# Interface mutations in an antibody Fv against a Rhizobium Lrp/AsnC domain protein

The target is an Lrp/AsnC ligand binding domain-containing protein from an unclassified Rhizobium. Its site spans a largely charged helix, the following loop, and neighboring strands and loops.

Target sequence: MTTCVFVQLQCKPGKAYDVADRVYEREIASEIYSTSGEFDLLIKLYIPDRQDIGHFINNNILGIDGISRSLTTMTFKAF

Starting Fv: VH: EVQLQQSGAELVRPGASVKLSCTASGFDIYNNFIHWVKQRPEQGLEWIGRILVFRGLTRYAPKFQDKATITADTSSNTAYLQLSSLTSEDTAVYYCTRFEPGYLWKFDYWGQGTTLTVSS VL: DIQMTQTTSSLSASLGDRVTISCRASQDIDYALNWYQQKPDGTVKLLIYYTDDLYSGVPSRFSGSGSGTDYSLTISNLEQEDIATYFCQQSYSTVRTFGGGTKLEIK

The two are predicted to dock like this:
């Protein structure tokens, strides 16, 4: 019924927690982590198979103010 | 075992305030959404609002924004619903429930309900 | 707010029957529709989520269907323990709304 997808967000300076709150308020994220390195946030999502994954992410995440960059990783199989 | 244990029945006068409690066991409310739902006698369920406990992020249905205040205390693993300026319209059973976001948007565990009676 | 309508407020049926409970949304909710059972003692449990996904531990005689604005819950081979009120609920909006409920009685 769902596909597990990970989204990494690079946020504008000082915006990471505000962006995380905006994602939480959409009530779509299973888990959100702050991370070190190139990206500031790692978001785990379960997207219903009936929905277009690209549209789902675009409509629910990428419009949030404070995001500089995103990287979406689709998954195929859990071990 | 996941459980939500709610406080006991309340009988209060019009105009007063009341604070209802919902204590979780089997999970930590810190990382969860806790929602509150109202059910008047022989009527449907009305969503009141919710809190994401670790961020303190609340949201209310429009009709409850001036009636309800949702808070939580992580040290006691307890969520609260405060209702102000009580009237007979507030007589109902109130449920707390856990909401599982991101994985198909469902209320998977419910408290047993607290009966509130507002009477002079 | 998205209005959820269950036009049938009560149903009577016999043991072993198949019953269908309907729920209509005031707009397309894109399969984001859940079903809950409330027993006479007030206990509420999740049955079906995302239109047709059966929650863990729920008997397979419960099934859900629908799309767009029109959804239904089907109970096959009705049992005495199925005496309850059934509510639909939409999760399309972050302002959650419920149907008015359908009370099921065994005649």
């Amino acid at each position: 019924m769902t596909t597990c997808v990970f989204v990494q967000l690079q946020c504008k300076p000082g915006k990471a927690y505000d962006v995380a709150d905006r994602v939480y308020e959409r009530e779509i994220a299973s888990e959100i982590y702050s991370t070190s390195g190139e990206f500031d946030l790692l978001i785990k999502l379960y997207i219903p198979d009936r929905q277009d994954i690209g549209h789902f992410i675009n409509n629910n995440i990428l419009g949030i103010d404070g995001i500089s960059r995103s990287l979406t990783t689709m998954t195929f199989k859990a071990f | 075992e996941v459980q939500l244990q709610q406080s006991g029945a309340e009988l209060v006068r019009p105009g007063a305030s009341v604070k209802l409690s919902c204590t979780a066991s089997g999970f930590d409310i810190y990382n969860n959404f806790i929602h509150w739902v109202k059910q008047r006698p022989e009527q449907g369920l009305e969503w009141i609002g919710r809190i994401l406990v670790f961020r303190g992020l609340t949201r209310y249905a429009p009709k409850f924004q001036d009636k309800a205040t949702i808070t939580a205390d992580t040290s006691s693993n307890t969520a609260y619903l405060q209702l102000s300026s009580l009237t007979s319209e507030d007589t109902a059973v109130y449920y707390c429930t856990r909401f599982e976001p991101g994985y198909l948007w469902k209320f998977d565990y419910w408290g047993q309900g607290t009966t509130l009676t507002v009477s002079s | 707010d998205i209005q959820m309508t269950q036009t049938t407020s009560s149903l009577s049926a016999s043991l072993g029957d198949r019953v269908t409970i309907s729920c209509r949304a005031s707009q397309d909710i894109d399969y984001a529709l859940n079903w809950y059972q409330q027993k006479p003692d007030g206990t509420v449990k999740l049955l079906i989520y995302y239109t047709d996904d059966l929650y863990s531990g729920v008997p397979s005689r419960f099934s859900g269907s629908g799309s767009g604005t029109d959804y239904s819950l089907t109970i096959s081979n009705l049992e005495q323990e199925d005496i309850a009120t059934y509510f639909c609920q939409q999760s399309y909006s972050t302002v959650r709304t419920f149907g008015g409920g359908t009370k099921l009685e065994i005649k």

Residues are numbered sequentially along each chain. Binder residues carry VH or VL, and unprefixed residues belong to the target. The site centers on E27, flanked by helix residues D21, Y24 and E25 and by a stretch running from Y46 to Q51. All structures and binding effects described here are computed predictions, not measurements.

## CDR-H3 and the surrounding loops

Trial 1 assesses VH L104E + VH W105Y + VL T94A + VL R96Q, and the binder is predicted to fall far short of the starting design. Originally, VH L104 and VH W105 rest against P48, VH W105 hydrogen-bonds to the E27 backbone, VL T94 touches R26 and E27, and VL R96 forms a salt bridge with E27. The variant cannot be placed reliably on the target, so its contacts offer no explanation. The starting design remains the current lead.

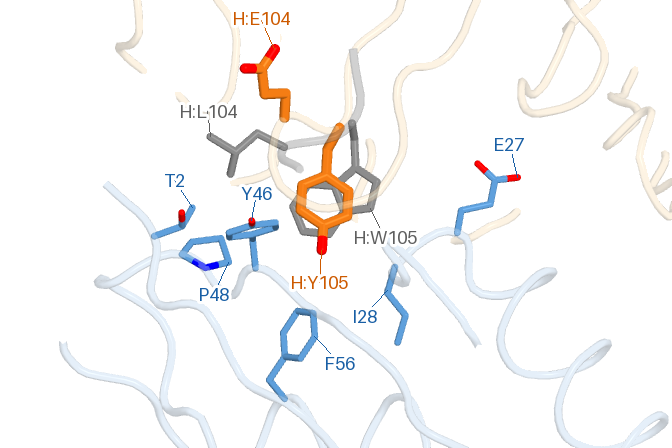
VH W105Y and VH L104E are shown near target T2, E27, P48 and F56, with old side chains gray, new ones orange and target residues blue. Throughout, dashed lines are the polar contacts of just the one model drawn; the text follows the consensus of the predictions, so the two can differ.

In trial 2, VH L57R + VH P101T + VH L104E + VL Y31W is predicted to be harmful to binding. VH R57 gains salt bridges with D21 and E25, and VL W31 still lies against target R50. However, VH T101 gives up packing on E27, VH E104 leaves P48, and VL D30 loses its hydrogen bond to Q51. The lost contacts may outweigh the new charge pairs, and the set is dropped.

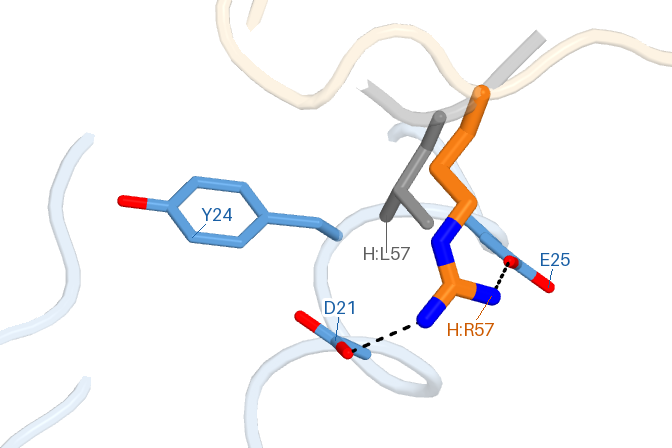
VH L57R is shown with target D21, Y24 and E25.

## Target Y24 and the loop bearing target R50

Trial 3 introduces VH V53S + VH F54L, which makes the Fv bind better in the prediction. VH position 53 has no persistent target contact before or after, and VH L54 covers Y24 as the phenylalanine did. Elsewhere, VH R50 gains a hydrogen bond to the E25 backbone, while the bond from VL D30 to Q51 disappears. A subtle adjustment of CDR-H2 may be responsible, though neither mutation is isolated. Both enter the current lead.

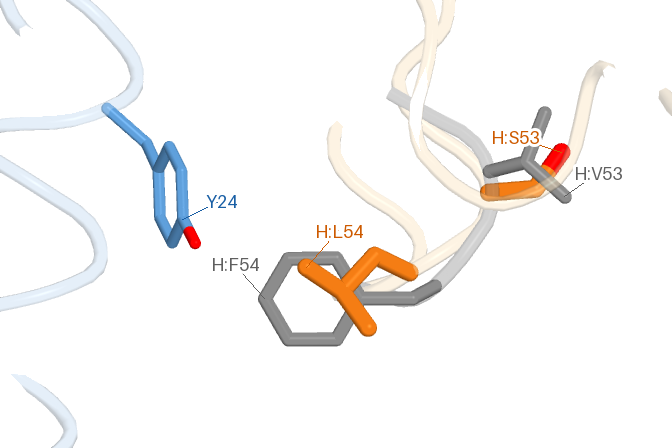
VH F54L and VH V53S are shown with target Y24.

In trial 4, the predicted effect of VL Y31D is reduced target engagement. The aspartate stays against target R50 and adds a salt bridge to it. A tyrosine ring offers arginine a broad surface, which plausibly matters more here than a charge pair that must compete with water. The tyrosine is kept.

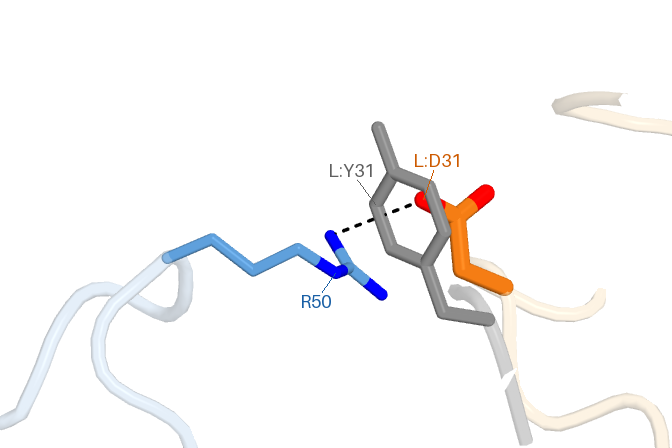
VL Y31D is shown with target R50.

## Around target E27

Trial 5 sets VH F33K + VH G102Q + VL Y31D against the current lead, and its computed binding is inferior. VH K33 keeps the contact with E27 and touches Y24, VH Q102 settles against Y46, and VL D31 exchanges packing on target R50 for a salt bridge. The VL mutation is unfavorable alone and may contribute, but the share of the others is unknown. None is retained.

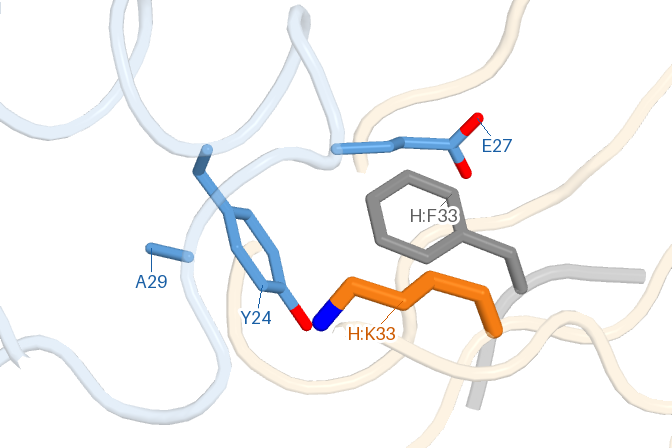
VH F33K is shown with target Y24, E27 and A29.

Trial 6 assesses VH R50E, and the binder underperforms the current lead in predicted binding. The arginine forms a salt bridge with E27 and a hydrogen bond to the E25 backbone. Glutamate supplies neither and puts a negative charge beside E27, so repulsion is a likely contributor. The mutation is discarded.

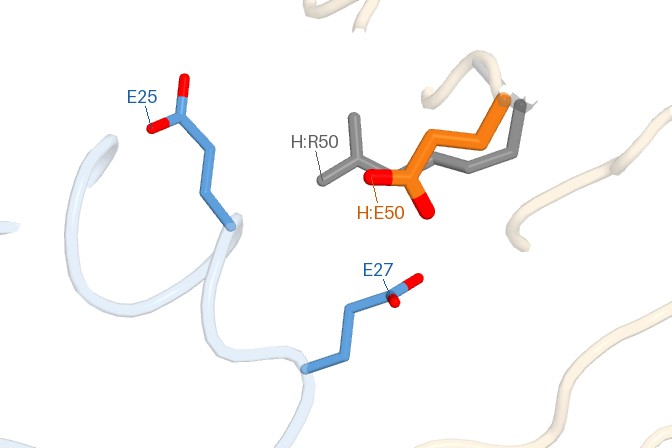
VH R50E is shown with target E25 and E27.

In trial 7, VH F33L + VL T94D is expected to harm binding. VH L33 still contacts E27, with a smaller side chain, whereas VL D94 loses the threonine's contact with R26 and only grazes E25. Either the missing ring or an extra acid near this acidic patch could be the cause. The current lead stands.

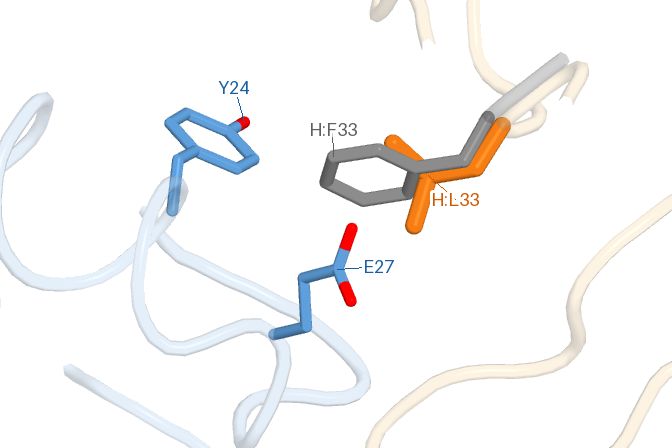
VH F33L is shown with target Y24 and E27.

Trial 8 introduces VH G102E, which leaves predicted binding about the same. The glycine only brushes I28, A29, S30 and Y46, while glutamate lies against S30 and Y46. VH Y103 meanwhile loses contact with T2. The position appears to accommodate this side chain without net benefit, and glycine stays.

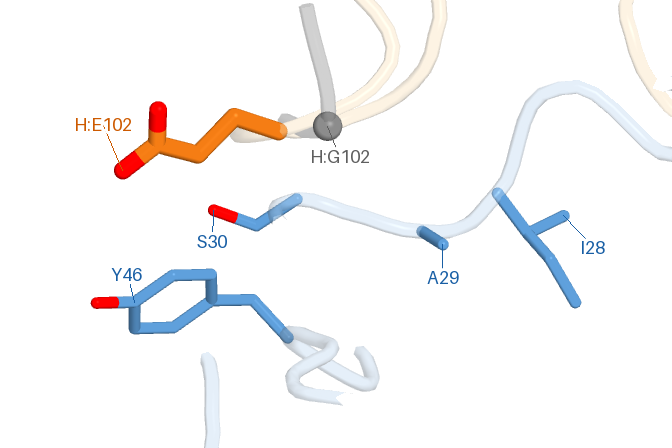
VH G102E is shown with target I28, A29, S30 and Y46.

In trial 9, the modelled effect of VL Y31D + VL T94H is weaker engagement. VL H94 maintains contact with R26 and extends to E27. VL D31 again trades packing for a salt bridge with target R50, and VH W105 comes away from P48. The result is consistent with the cost of VL Y31D alone and leaves the histidine's effect unresolved. Neither is carried forward.

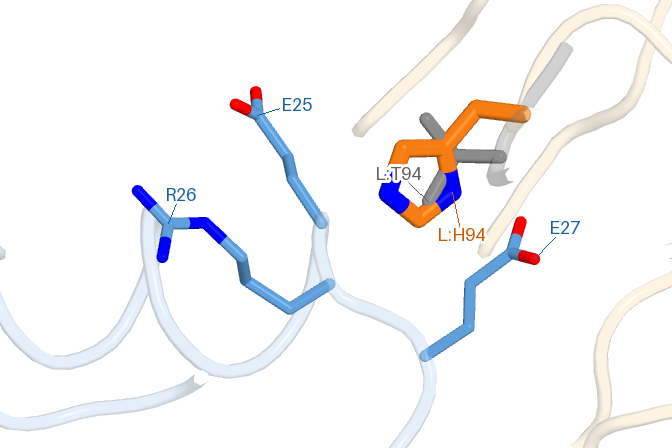
VL T94H is shown with target E25, R26 and E27.

Trial 10 compares the VH R50K variant with the current lead, and its predicted binding is superior. Lysine preserves the E27 salt bridge and the hydrogen bond to the E25 backbone, and also packs against E27. Nearby, VH W105 and VL R96 gain hydrogen bonds to the backbones of I28 and R26, respectively. Together with trial 6, this suggests that the position favors a positive charge and that the slimmer lysine fits best of those tried. It joins the current lead.

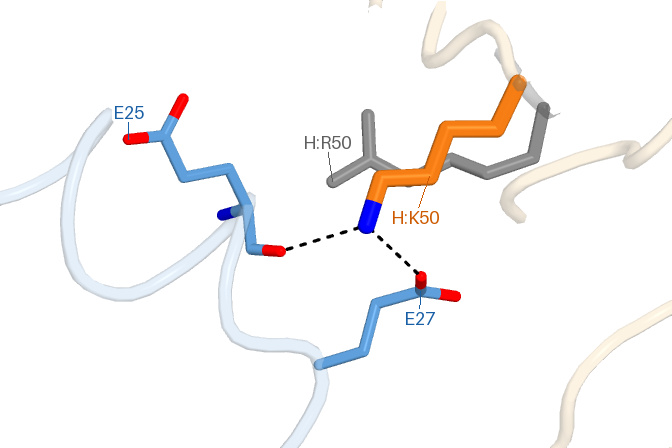
VH R50K is shown with target E25 and E27.

Trial 11 assesses VH F99H + VH Y103N + VL R96H, and the binder is predicted to outperform the current lead. VH H99 keeps the phenylalanine's contact with E27. VL H96 hydrogen-bonds to the E27 side chain, whereas the arginine bonded to the backbone of R26 and E27. VH N103 relinquishes T2 and Y46, but VH G102 gains a backbone hydrogen bond with E27 and VL D30 reconnects with Q51. More polar surroundings may suit E27, although the individual contributions cannot be separated. All three are adopted.

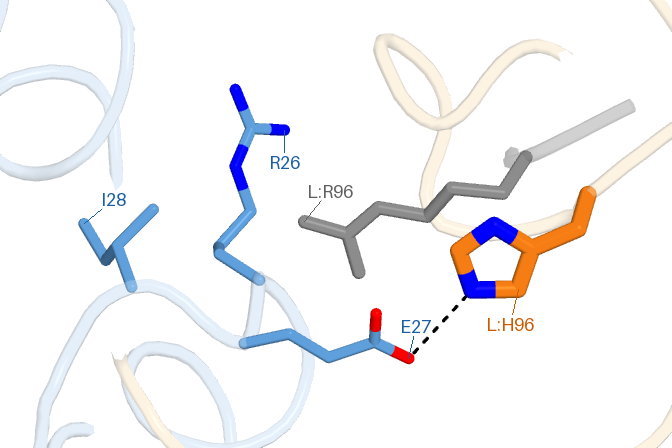
VL R96H is shown with target R26, E27 and I28.

In trial 12, VH F33R + VL Y31L + VL D52T is predicted to be very harmful to binding. VH R33 stays against E27 and adds a hydrogen bond to the Y24 backbone. At target R50, however, VL L31 loses the tyrosine's contact and VL T52 offers a hydrogen bond in place of a salt bridge. The bonds just gained by VH G102 and VL D30 also vanish. A looser hold on target R50 probably contributes, and the set is rejected.

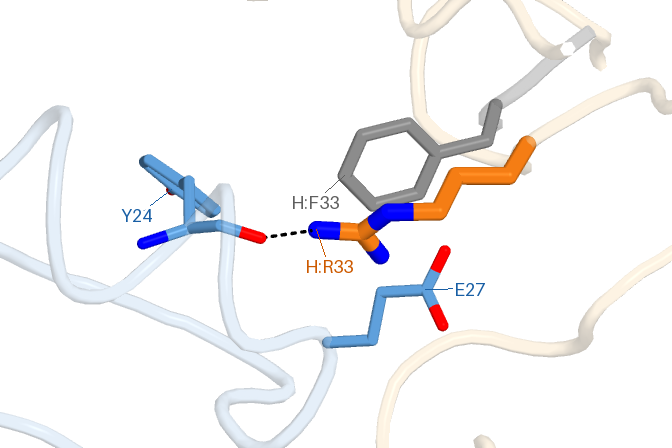
VH F33R is shown with target Y24 and E27.

## The CDR-H3 tip and the VL edge

Trial 13 introduces VH P101L + VH L104R + VH W105Y + VL D53E, which makes the modelled Fv bind better. VH L101 rests on Y24 and S30, where proline made only glancing contacts. VH R104 leaves the leucine's place at P48 to hydrogen-bond with N60 and the R26 backbone, and takes over the backbone pairing with E27 from VH G102. VH Y105 covers P48 instead of the tryptophan's partners R26 and E27. VL E53 reaches the M1 backbone, which the shorter aspartate did not. The gain may reflect this joint rearrangement, and all four mutations pass into the current lead.

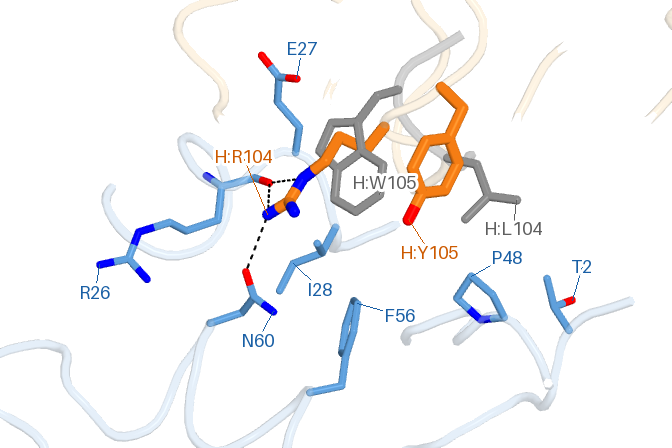
VH L104R and VH W105Y are shown with target R26, E27, P48 and N60.

In trial 14, the computed effect of VH L57Y + VH L101Y + VH G102M + VL E53Y is greatly reduced engagement. VH Y57 and VL Y53 preserve the contacts with E25 and M1, respectively. CDR-H3 changes more: VH Y101 shifts from Y24 and S30 to Y46, and VH M102 touches Y24 but lacks the glycine's backbone hydrogen bond with A29. Since VH position 102 tolerates glutamate in an earlier background, the difficulty may be adjacent bulky residues in the remodelled loop. The current lead is unchanged.

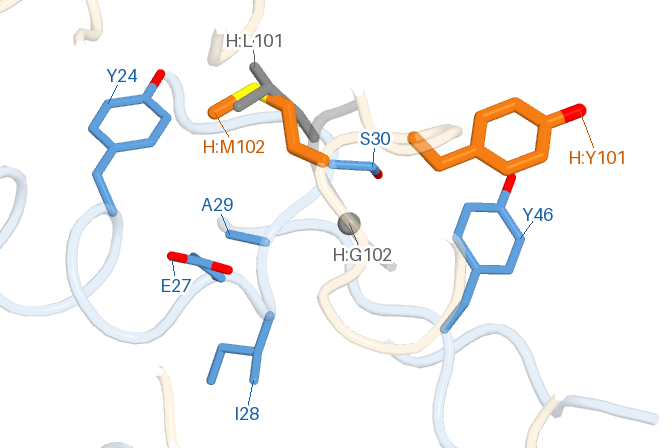
VH G102M and VH L101Y are shown with target Y24, A29, S30 and Y46.

Trial 15 sets the VL Y31E variant against the current lead, and its predicted binding is inferior. A salt bridge replaces the tyrosine's packing on target R50. Farther away, VH K106 gains a salt bridge with E27, but VH R104 loses its contacts with R26 and E27. Like aspartate, the longer acid appears to be a poor substitute for the ring and is not kept.

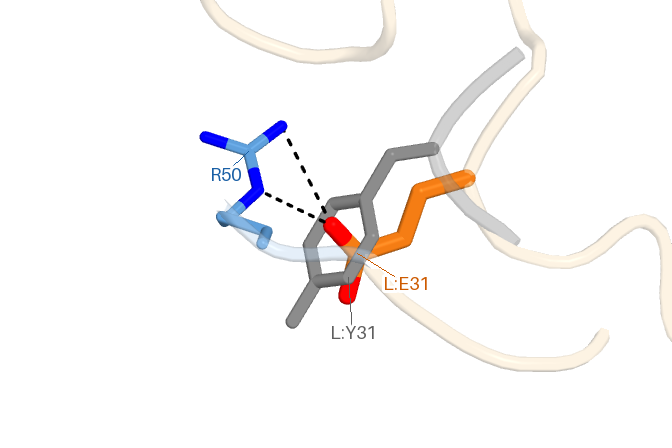
VL Y31E is shown with target R50.

## The whole interface

The best design overall is the one from trial 13. Its VH carries V53S + F54L + R50K + F99H + P101L + Y103N + L104R + W105Y, and its VL carries D53E + R96H. It is predicted to bind far better than the starting Fv, and its interface is modelled with confidence.

Final Fv: VH: EVQLQQSGAELVRPGASVKLSCTASGFDIYNNFIHWVKQRPEQGLEWIGKILSLRGLTRYAPKFQDKATITADTSSNTAYLQLSSLTSEDTAVYYCTRHELGNRYKFDYWGQGTTLTVSS VL: DIQMTQTTSSLSASLGDRVTISCRASQDIDYALNWYQQKPDGTVKLLIYYTDELYSGVPSRFSGSGSGTDYSLTISNLEQEDIATYFCQQSYSTVHTFGGGTKLEIK

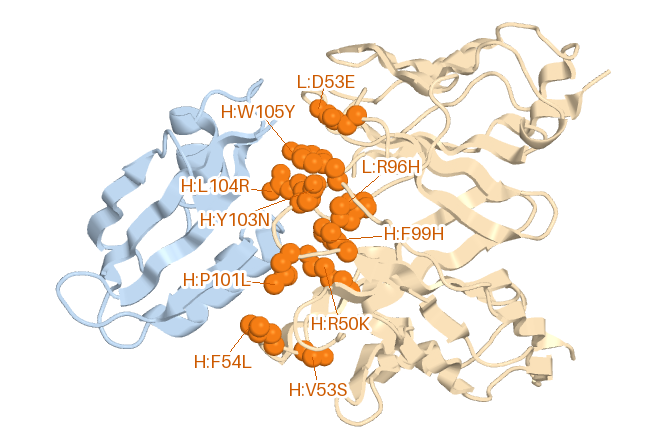
The whole final complex is shown with the target pale blue, the binder pale orange and side chains that differ from the start as orange spheres.

The predictions favor a binder that surrounds E27 with positive charge, hydrogen-bond donors and rings, here VH K50, VL H96, VH H99 and VH F33. Lysine at VH 50 has the most direct support. Along the helix, leucines at VH 52, 54 and 101 cover Y24, while VH R55 and VH R59 pair with D21 and E25. In CDR-H3, VH G102 and VH R104 bond to the target backbone and VH Y105 covers P48, an arrangement supported only as a group. Target R50 is best served by tyrosine at VL 31 alongside aspartate at VL 52.

The predictions disfavor an acid at VH 50 or VL 31 and, less certainly, glutamate at VH 104 or bulky residues at both VH 101 and VH 102. On this surface, a new salt bridge is not enough to predict stronger binding when it displaces an aromatic contact.